The target was an FeS-binding protein from an Omnitrophica bacterium.

Target sequence: MQEIKIELFIPGEFKDEPIICDMIKNFKVSMKIVEASFSTESGWAYLILSGEDDEINRVFDFLRKKGINVEVREK

Starting nanobody, numbered sequentially along its chain: QVQLQESGGGLVQPGGSLRLSCSASGSTSNILVMGWYRQALGKQRELVANIFGRNGTRYIDSVKGRFTISRDNAKNMVYLQMNSLKPEDTAVYFCNARVSRGDSNIITDDYWGQGTQVTVSS

This is the structural model for those sequences.
């Protein structure tokens, strides 16, 4: 079980896709929202993601396949 | 290895406009997010706007409707159009580029320009 801080940069082309919801529903992770900003033009989120290493890796693979940019923040 | 150079700062009266430009050079194919930050005297650096992906933008509330971030990928340029400027917008404005290593969507590094001064005063 680990905890990581990530920043997501979600372009508006994903406005009809439940990105955040799918991260929670389809993977065994929990999420704390530190800050977020969503509009019809784009989405941005600063999250604390918690889970086992392999589940977190699967979340990153999901984001990579969609081309959603992620920054891992330290602490 | 990305080098960023800002231009377009200056002195302007309240209500005026300025357009900042940021030129990126070096390993620019790995840039995933570009943005503008500002630092007023005695304050911490704060986000102004980001541009990312095909059409993603983000602005802080105090500049929404007045500032517009845009880019020209062919020229590796990012712009900040600043309209209806207020004294509160006085700051050094820094260009920022967030980059990945290799063919990745994971940001691993960022780079900063040296800054350009914007002063809004009567």

All structures and effects described here were computed with a structural model, and remain plausible but unmeasured predictions.

The first mutant, D110→R in the binder's CDR3, had higher predicted affinity than the starting design and became the current lead. The aspartate had made no lasting contact, whereas arginine formed salt bridges with target E7 and E71. Matching this acidic pair apparently outweighed the cost of approaching the target's positive R73.

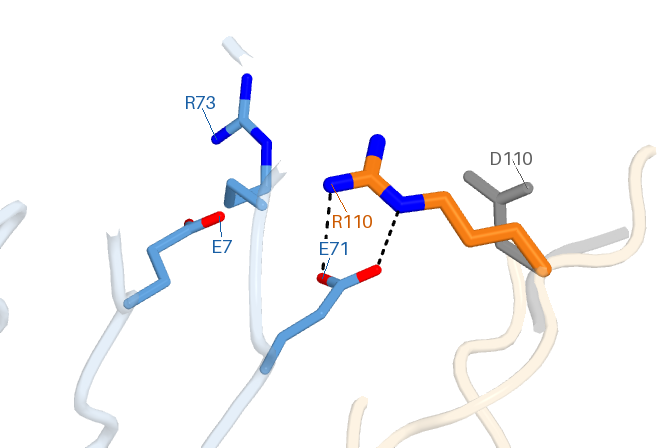
D110→R is shown with the old side chain in gray, the new one in orange, and target E7, E71 and R73 in blue. Only one of the repeated predictions is pictured each time, with dashes for its possible hydrogen bonds; the discussion ignores those that don't recur across predictions.

R58→Y in CDR2 lowered predicted affinity and was dropped. Arginine had paired with target E35 and rested against W44. Tyrosine still lay against W44 and also reached target S37, but offered E35 only a neutral hydrogen bond. The extra packing probably did not repay the lost salt bridge.

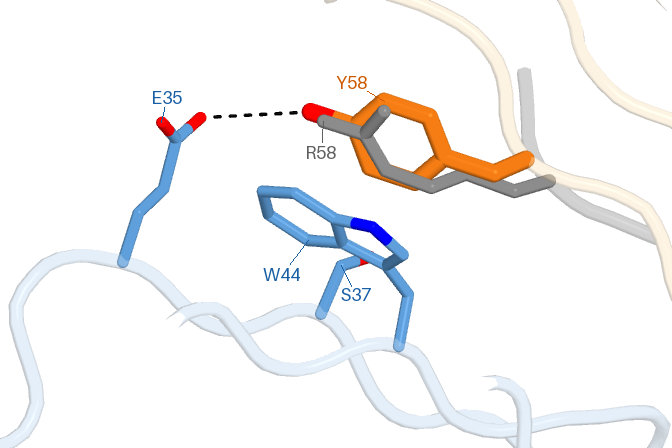
R58→Y is shown beside target E35, S37 and W44.

With T57→R in CDR2, predicted affinity was about the same, so threonine stayed. Its backbone had hydrogen-bonded to target S42, which arginine merely grazed. That bond seemed to contribute little.

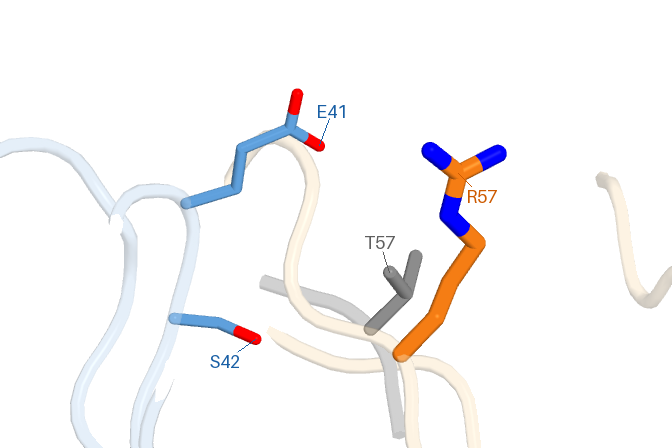
T57→R appears with target E41 and S42.

Combining D103→N and I107→F in CDR3 gave much lower predicted affinity, and neither was kept. The mutant could not be placed reliably on the target. In the current lead, binder D103 only brushed target R64, while I107 packed against target F9, V70 and E71 and shared a backbone hydrogen bond with V70. An aromatic ring may have crowded that site, though the pair left the cause uncertain.

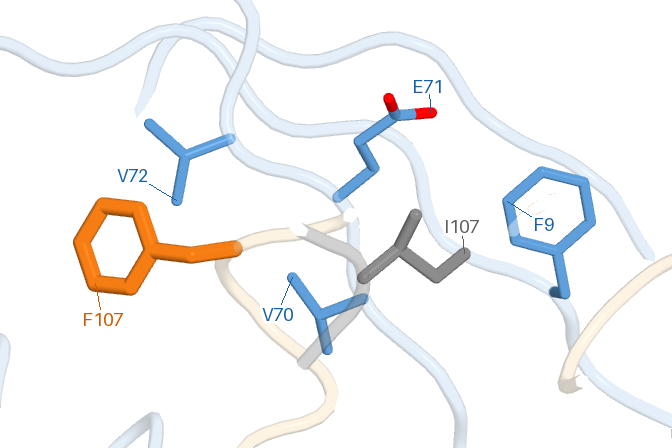
I107→F is laid onto the earlier design's pose, near target F9, V70, E71 and V72.

V33→L in CDR1, together with I107→V in CDR3, lowered predicted affinity, leaving the current lead in place. Leucine touched target F9 as valine had. The shorter residue at 107 retained its backbone bond and its contact with target E71, but no longer packed against F9 or V70. Elsewhere, binder L32 gained a backbone hydrogen bond to target N69, and binder R110 lost its salt bridge with E7. Reduced hydrophobic contact was a plausible cost, but either substitution could have contributed.

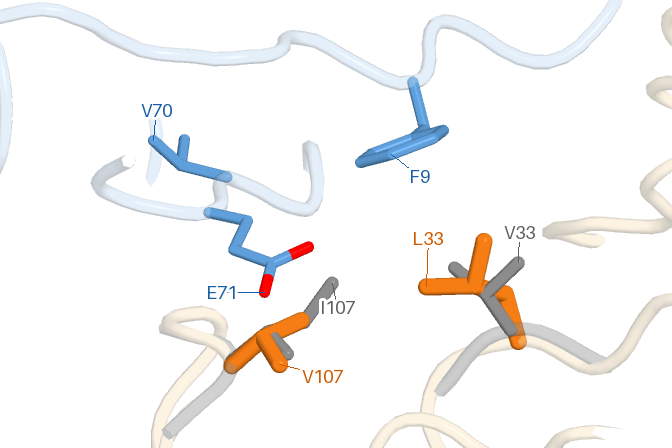
I107→V and V33→L are drawn with target F9, V70 and E71.

For L32→F in CDR1 with F52→A in CDR2, predicted affinity was far lower, and both were discarded. No dependable binding arrangement emerged. Binder L32 had rested on target N69, and F52 on target F9 and S42. Alanine would remove most of that aromatic contact, while phenylalanine at 32 would need more room than leucine.

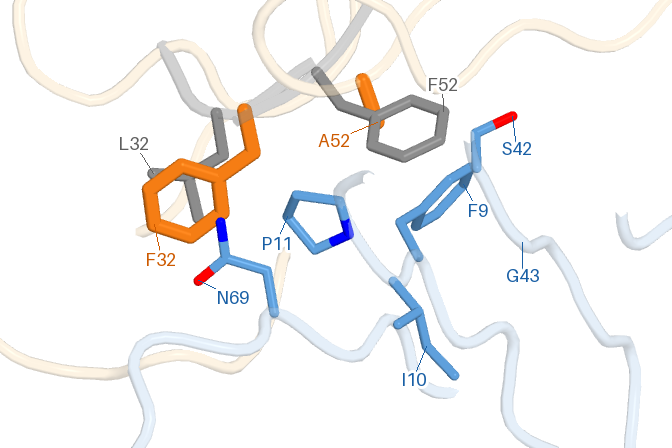
F52→A and L32→F are shown near target F9, I10, S42 and N69.

F52→W in CDR2 raised predicted affinity, and this mutant became the current lead. Tryptophan preserved the contacts with target F9 and S42, extended to W44, and hydrogen-bonded to the backbone of I10. Its indole offered both a broader surface and an NH donor that phenylalanine lacks, which likely explained the gain. Binder N55 also acquired a hydrogen bond to target E41, although binder T57 lost its bond to S42 and R110 its salt bridge with E7.

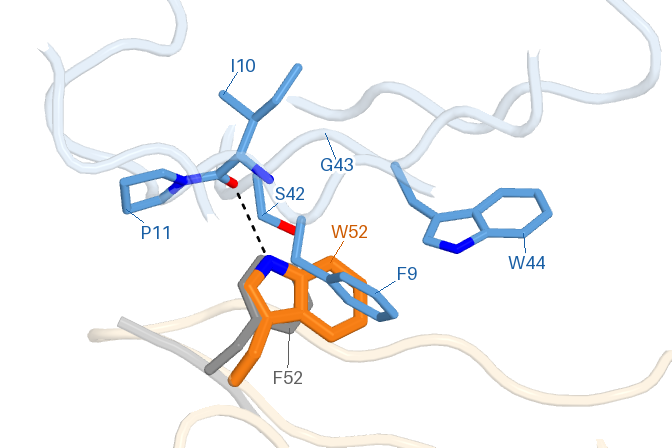
F52→W appears among target F9, I10, S42 and W44.

When R54→Q in CDR2 was paired with I107→R in CDR3, predicted affinity fell sharply, and the mutant was set aside. Its position on the target was uncertain. Binder R54 had no stable contact to lose, so suspicion fell more on 107, where a long, charged side chain replaced the hydrophobic one lying against target F9 and V70.

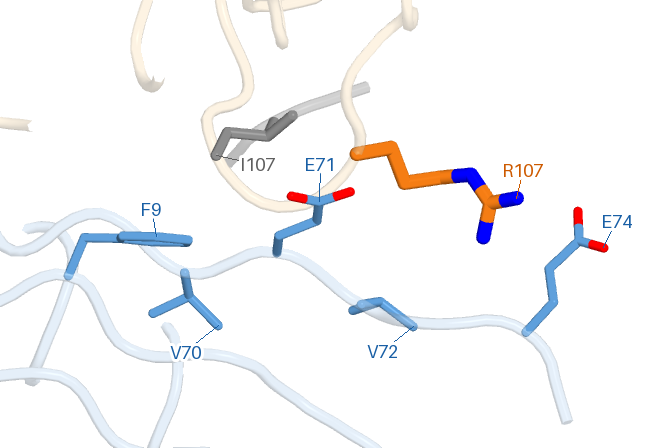
I107→R is shown with target F9, V70, E71, V72 and E74.

The mutant carrying V33→Y in CDR1 and G56→T in CDR2 had much lower predicted affinity and was not retained. It lacked a trustworthy bound structure. Binder V33 had packed against target F9, where tyrosine may have been too bulky. G56 had scarcely met target S42, but replacing a glycine can restrict a loop's shape even without disturbing a contact directly.

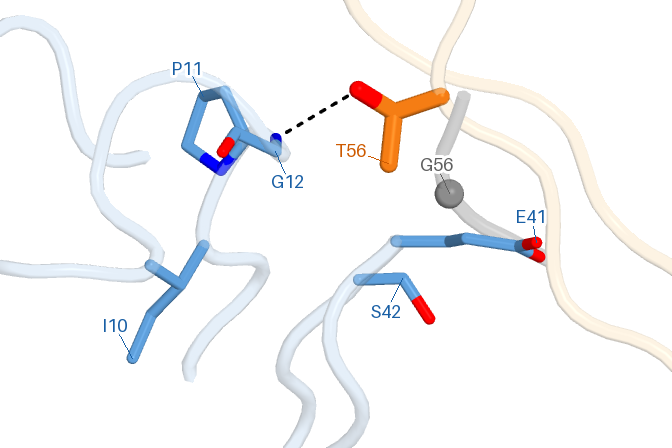
G56→T is drawn near target G12, E41 and S42.

G56→K in CDR2 and I106→E in CDR3 together reduced predicted affinity greatly, so both were rejected. The original residues had made only glancing contact, with target S42 and V70 respectively, and the mutant had no reliable pose. The contacts therefore did not explain the size of the loss. An altered loop shape or a charge near hydrophobic target residues remained possibilities.

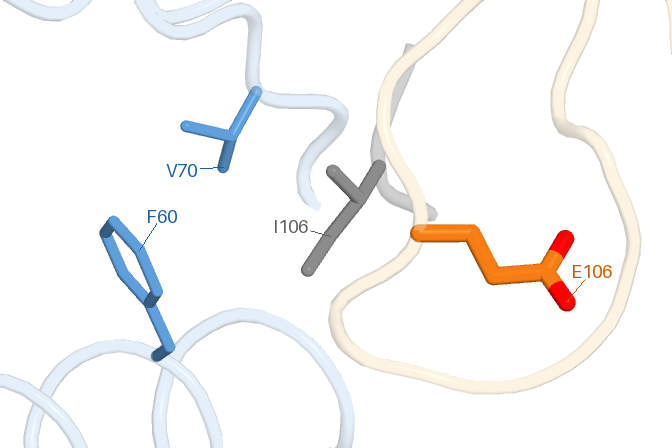
I106→E is overlaid on the earlier design's pose, beside target F60 and V70.

After N55→Y in CDR2 and N105→G in CDR3, predicted affinity was far below that of the current lead, which stood. The complex could not be modelled with confidence. Binder N55 had hydrogen-bonded to target E41. N105 had packed against target R64 and I68 and bonded to the backbones of I68 and V70. Glycine would remove its side-chain contacts and might loosen the backbone pairing, though the tyrosine could also have hurt.

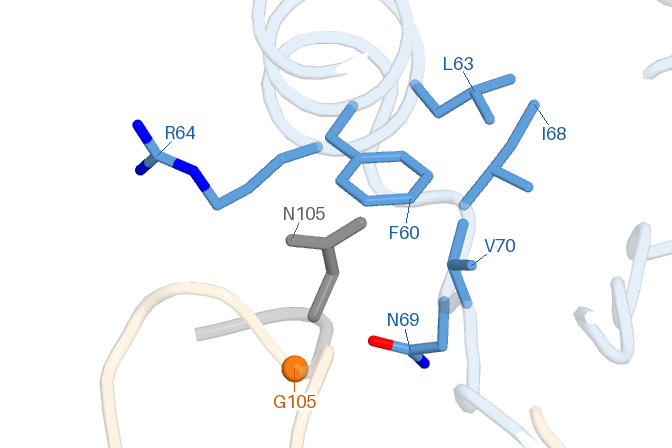
N105→G appears with target R64, I68, N69 and V70.

N55→T in CDR2 left predicted affinity essentially unchanged and was not adopted. Asparagine had hydrogen-bonded to target E41, while threonine packed against that residue and bonded to its backbone. One small polar side chain apparently served as well as the other.

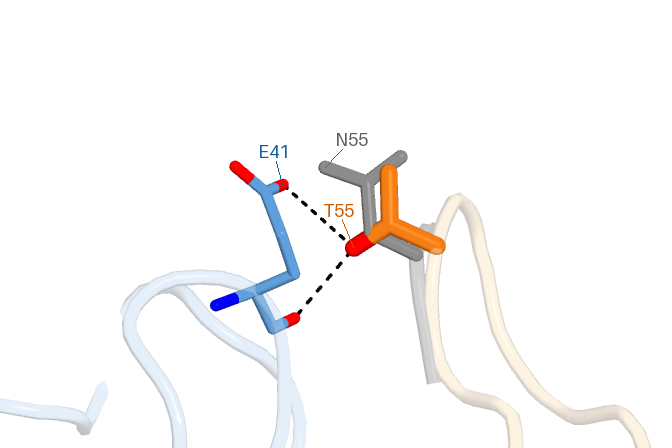
N55→T is shown next to target E41.

Pairing W52→L in CDR2 with N105→Y in CDR3 produced much lower predicted affinity, and neither went forward. No convincing pose was found. Leucine could not supply the indole's hydrogen bond to target I10, and tyrosine may not have fitted where asparagine met target R64 and I68. Either change could have been responsible.

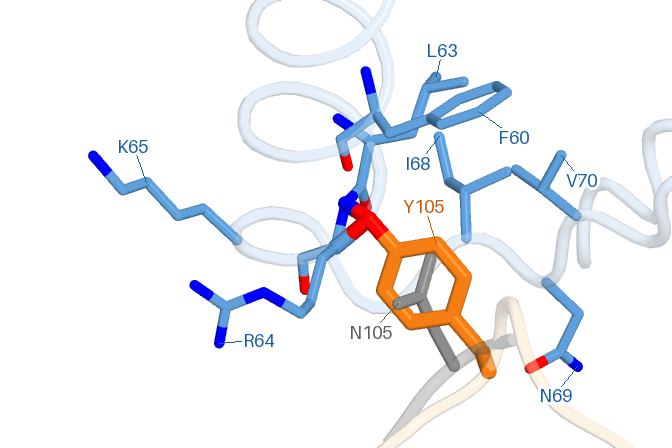
N105→Y is drawn among target F60, L63, R64, I68 and V70.

On its own, W52→I lowered predicted affinity steeply, so tryptophan remained. This single substitution was enough to leave the binding mode unresolved. A short, branched side chain presumably could not span target F9, S42 and W44, and it had no donor for the backbone of I10.

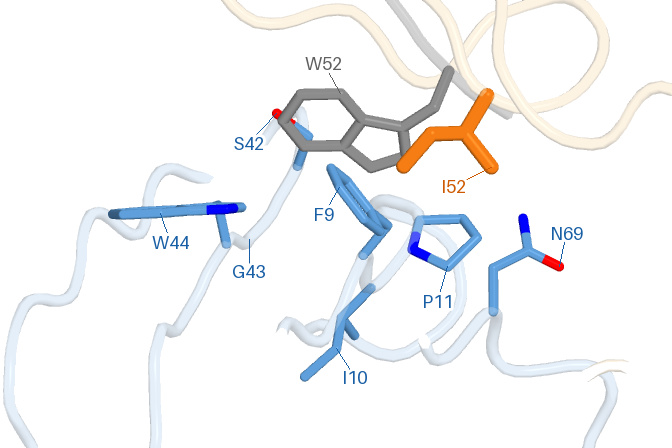
W52→I is shown with target F9, I10, S42 and W44.

V33→L, this time alone, gave lower predicted affinity and was dropped. Both side chains packed against target F9, and binder I106 even gained contact with target V70, so no lost interaction accounted for the result. Alongside the earlier tyrosine mutant, it suggested that position 33 had little room for anything larger than valine.

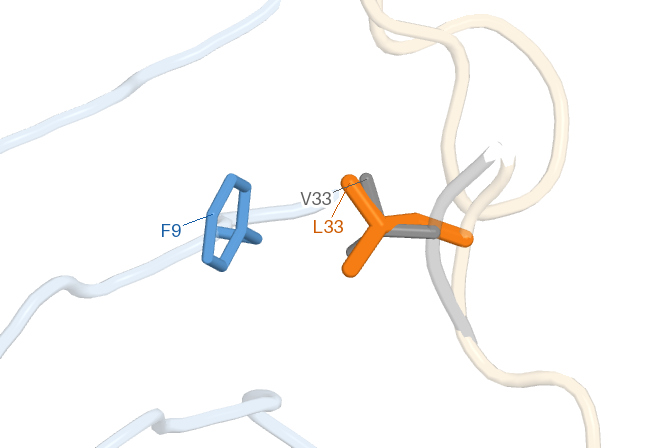
V33→L appears beside target F9.

With R54→G in CDR2 and D103→N in CDR3, predicted affinity was higher, and both entered the current lead. Arginine had held no steady contact, whereas glycine formed a backbone-to-backbone hydrogen bond with target G12. Nearby, binder W52 gained packing against target I10 and T57 recovered its bond to S42, while N55 lost its bond to E41. Binder residue 103 made no persistent contact in either form. Glycine may have let CDR2 settle closer to the target, but neither substitution was tested alone.

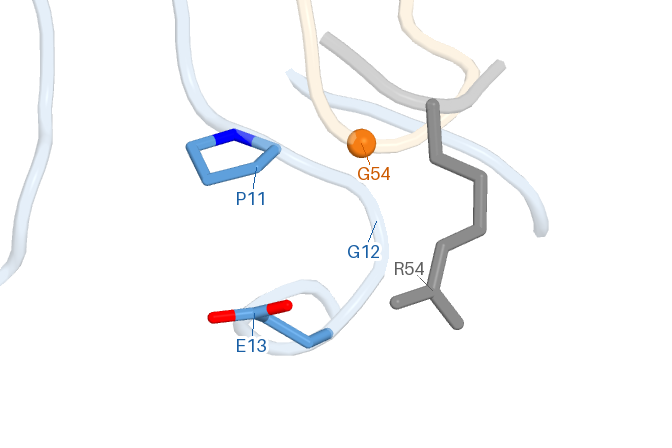
R54→G is shown near target P11, G12 and E13.

N50→H and the reversion G54→R, both in CDR2, made little difference to predicted affinity, and the current lead was kept. Histidine packed against target F9 and W44, where asparagine had only skimmed F9. However, the backbone bond from binder 54 to target G12 vanished, as did the packing of W52 against I10 and the bond from T57 to S42. Gains and losses may have cancelled.

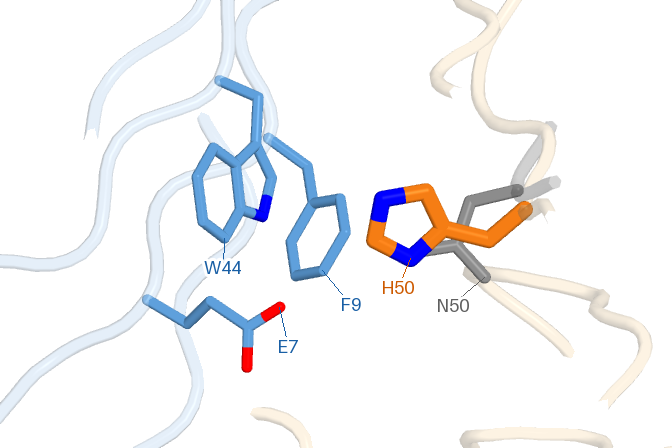
N50→H is drawn with target E7, F9 and W44.

The CDR2 pair G53→D and N55→T had lower predicted affinity and was not carried forward. Aspartate turned a marginal contact with target P11 into packing and bonded to the backbone of G12. Threonine bonded to the backbone of target E41, which asparagine had only brushed. In exchange, binder W52 lost its packing against I10, and binder G54 and T57 lost their backbone bonds. Since N55→T had been neutral in an earlier background, distortion of the loop by aspartate seemed the likelier cause.

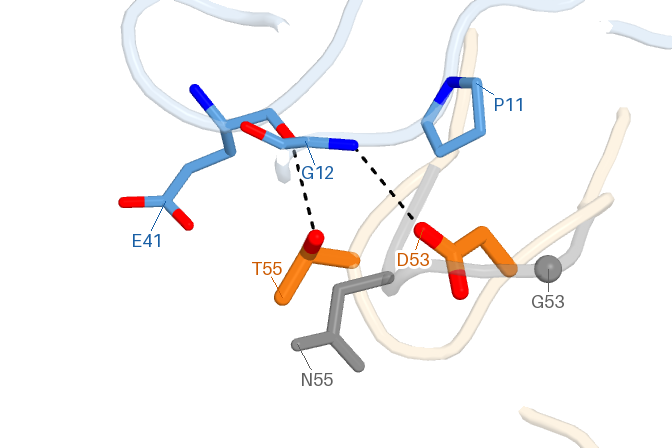
N55→T and G53→D appear with target P11, G12 and E41.

The best design overall carried F52→W, R54→G, D103→N and D110→R. Its predicted affinity was much higher than that of the starting nanobody, and its interface was modelled with moderate confidence.

Final sequence: QVQLQESGGGLVQPGGSLRLSCSASGSTSNILVMGWYRQALGKQRELVANIWGGNGTRYIDSVKGRFTISRDNAKNMVYLQMNSLKPEDTAVYFCNARVSRGNSNIITDRYWGQGTQVTVSS

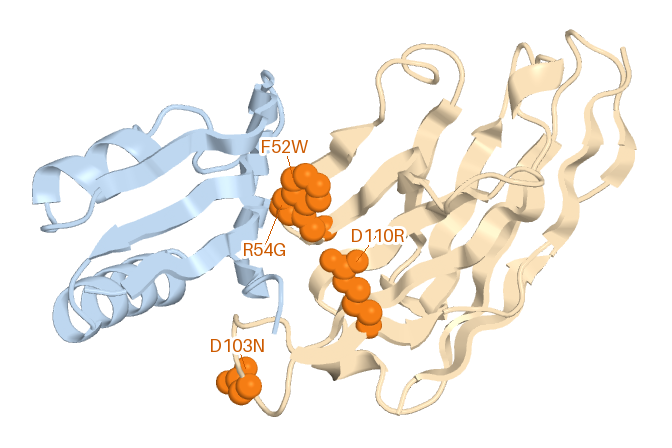
The whole final complex is shown with the target in pale blue, the binder in pale orange, and side chains that differ from the start as orange spheres.

The predictions favored a binder that surrounded target F9 with well-fitted hydrophobic side chains: a compact valine at 33, isoleucine at 107, and tryptophan at 52, which also reached target W44 and the backbone of I10. Around this center, positive charge suited the acidic residues, with binder R58 meeting target E35, R98 meeting E7 and E71, and R110 meeting E71. Backbone hydrogen bonds secured the flanks, joining binder N105 and I107 to target V70, and binder G54 to target G12. Binder positions 55 and 57 tolerated threonine and arginine, respectively.

The predictions disfavored a smaller, nonaromatic residue at 52, a larger one at 33, and trading the charge at 58 for tyrosine. Replacing binder G53, G56, N105 or I107, or putting a negative charge at 106, also accompanied lower predicted affinity, although that evidence came only from paired substitutions.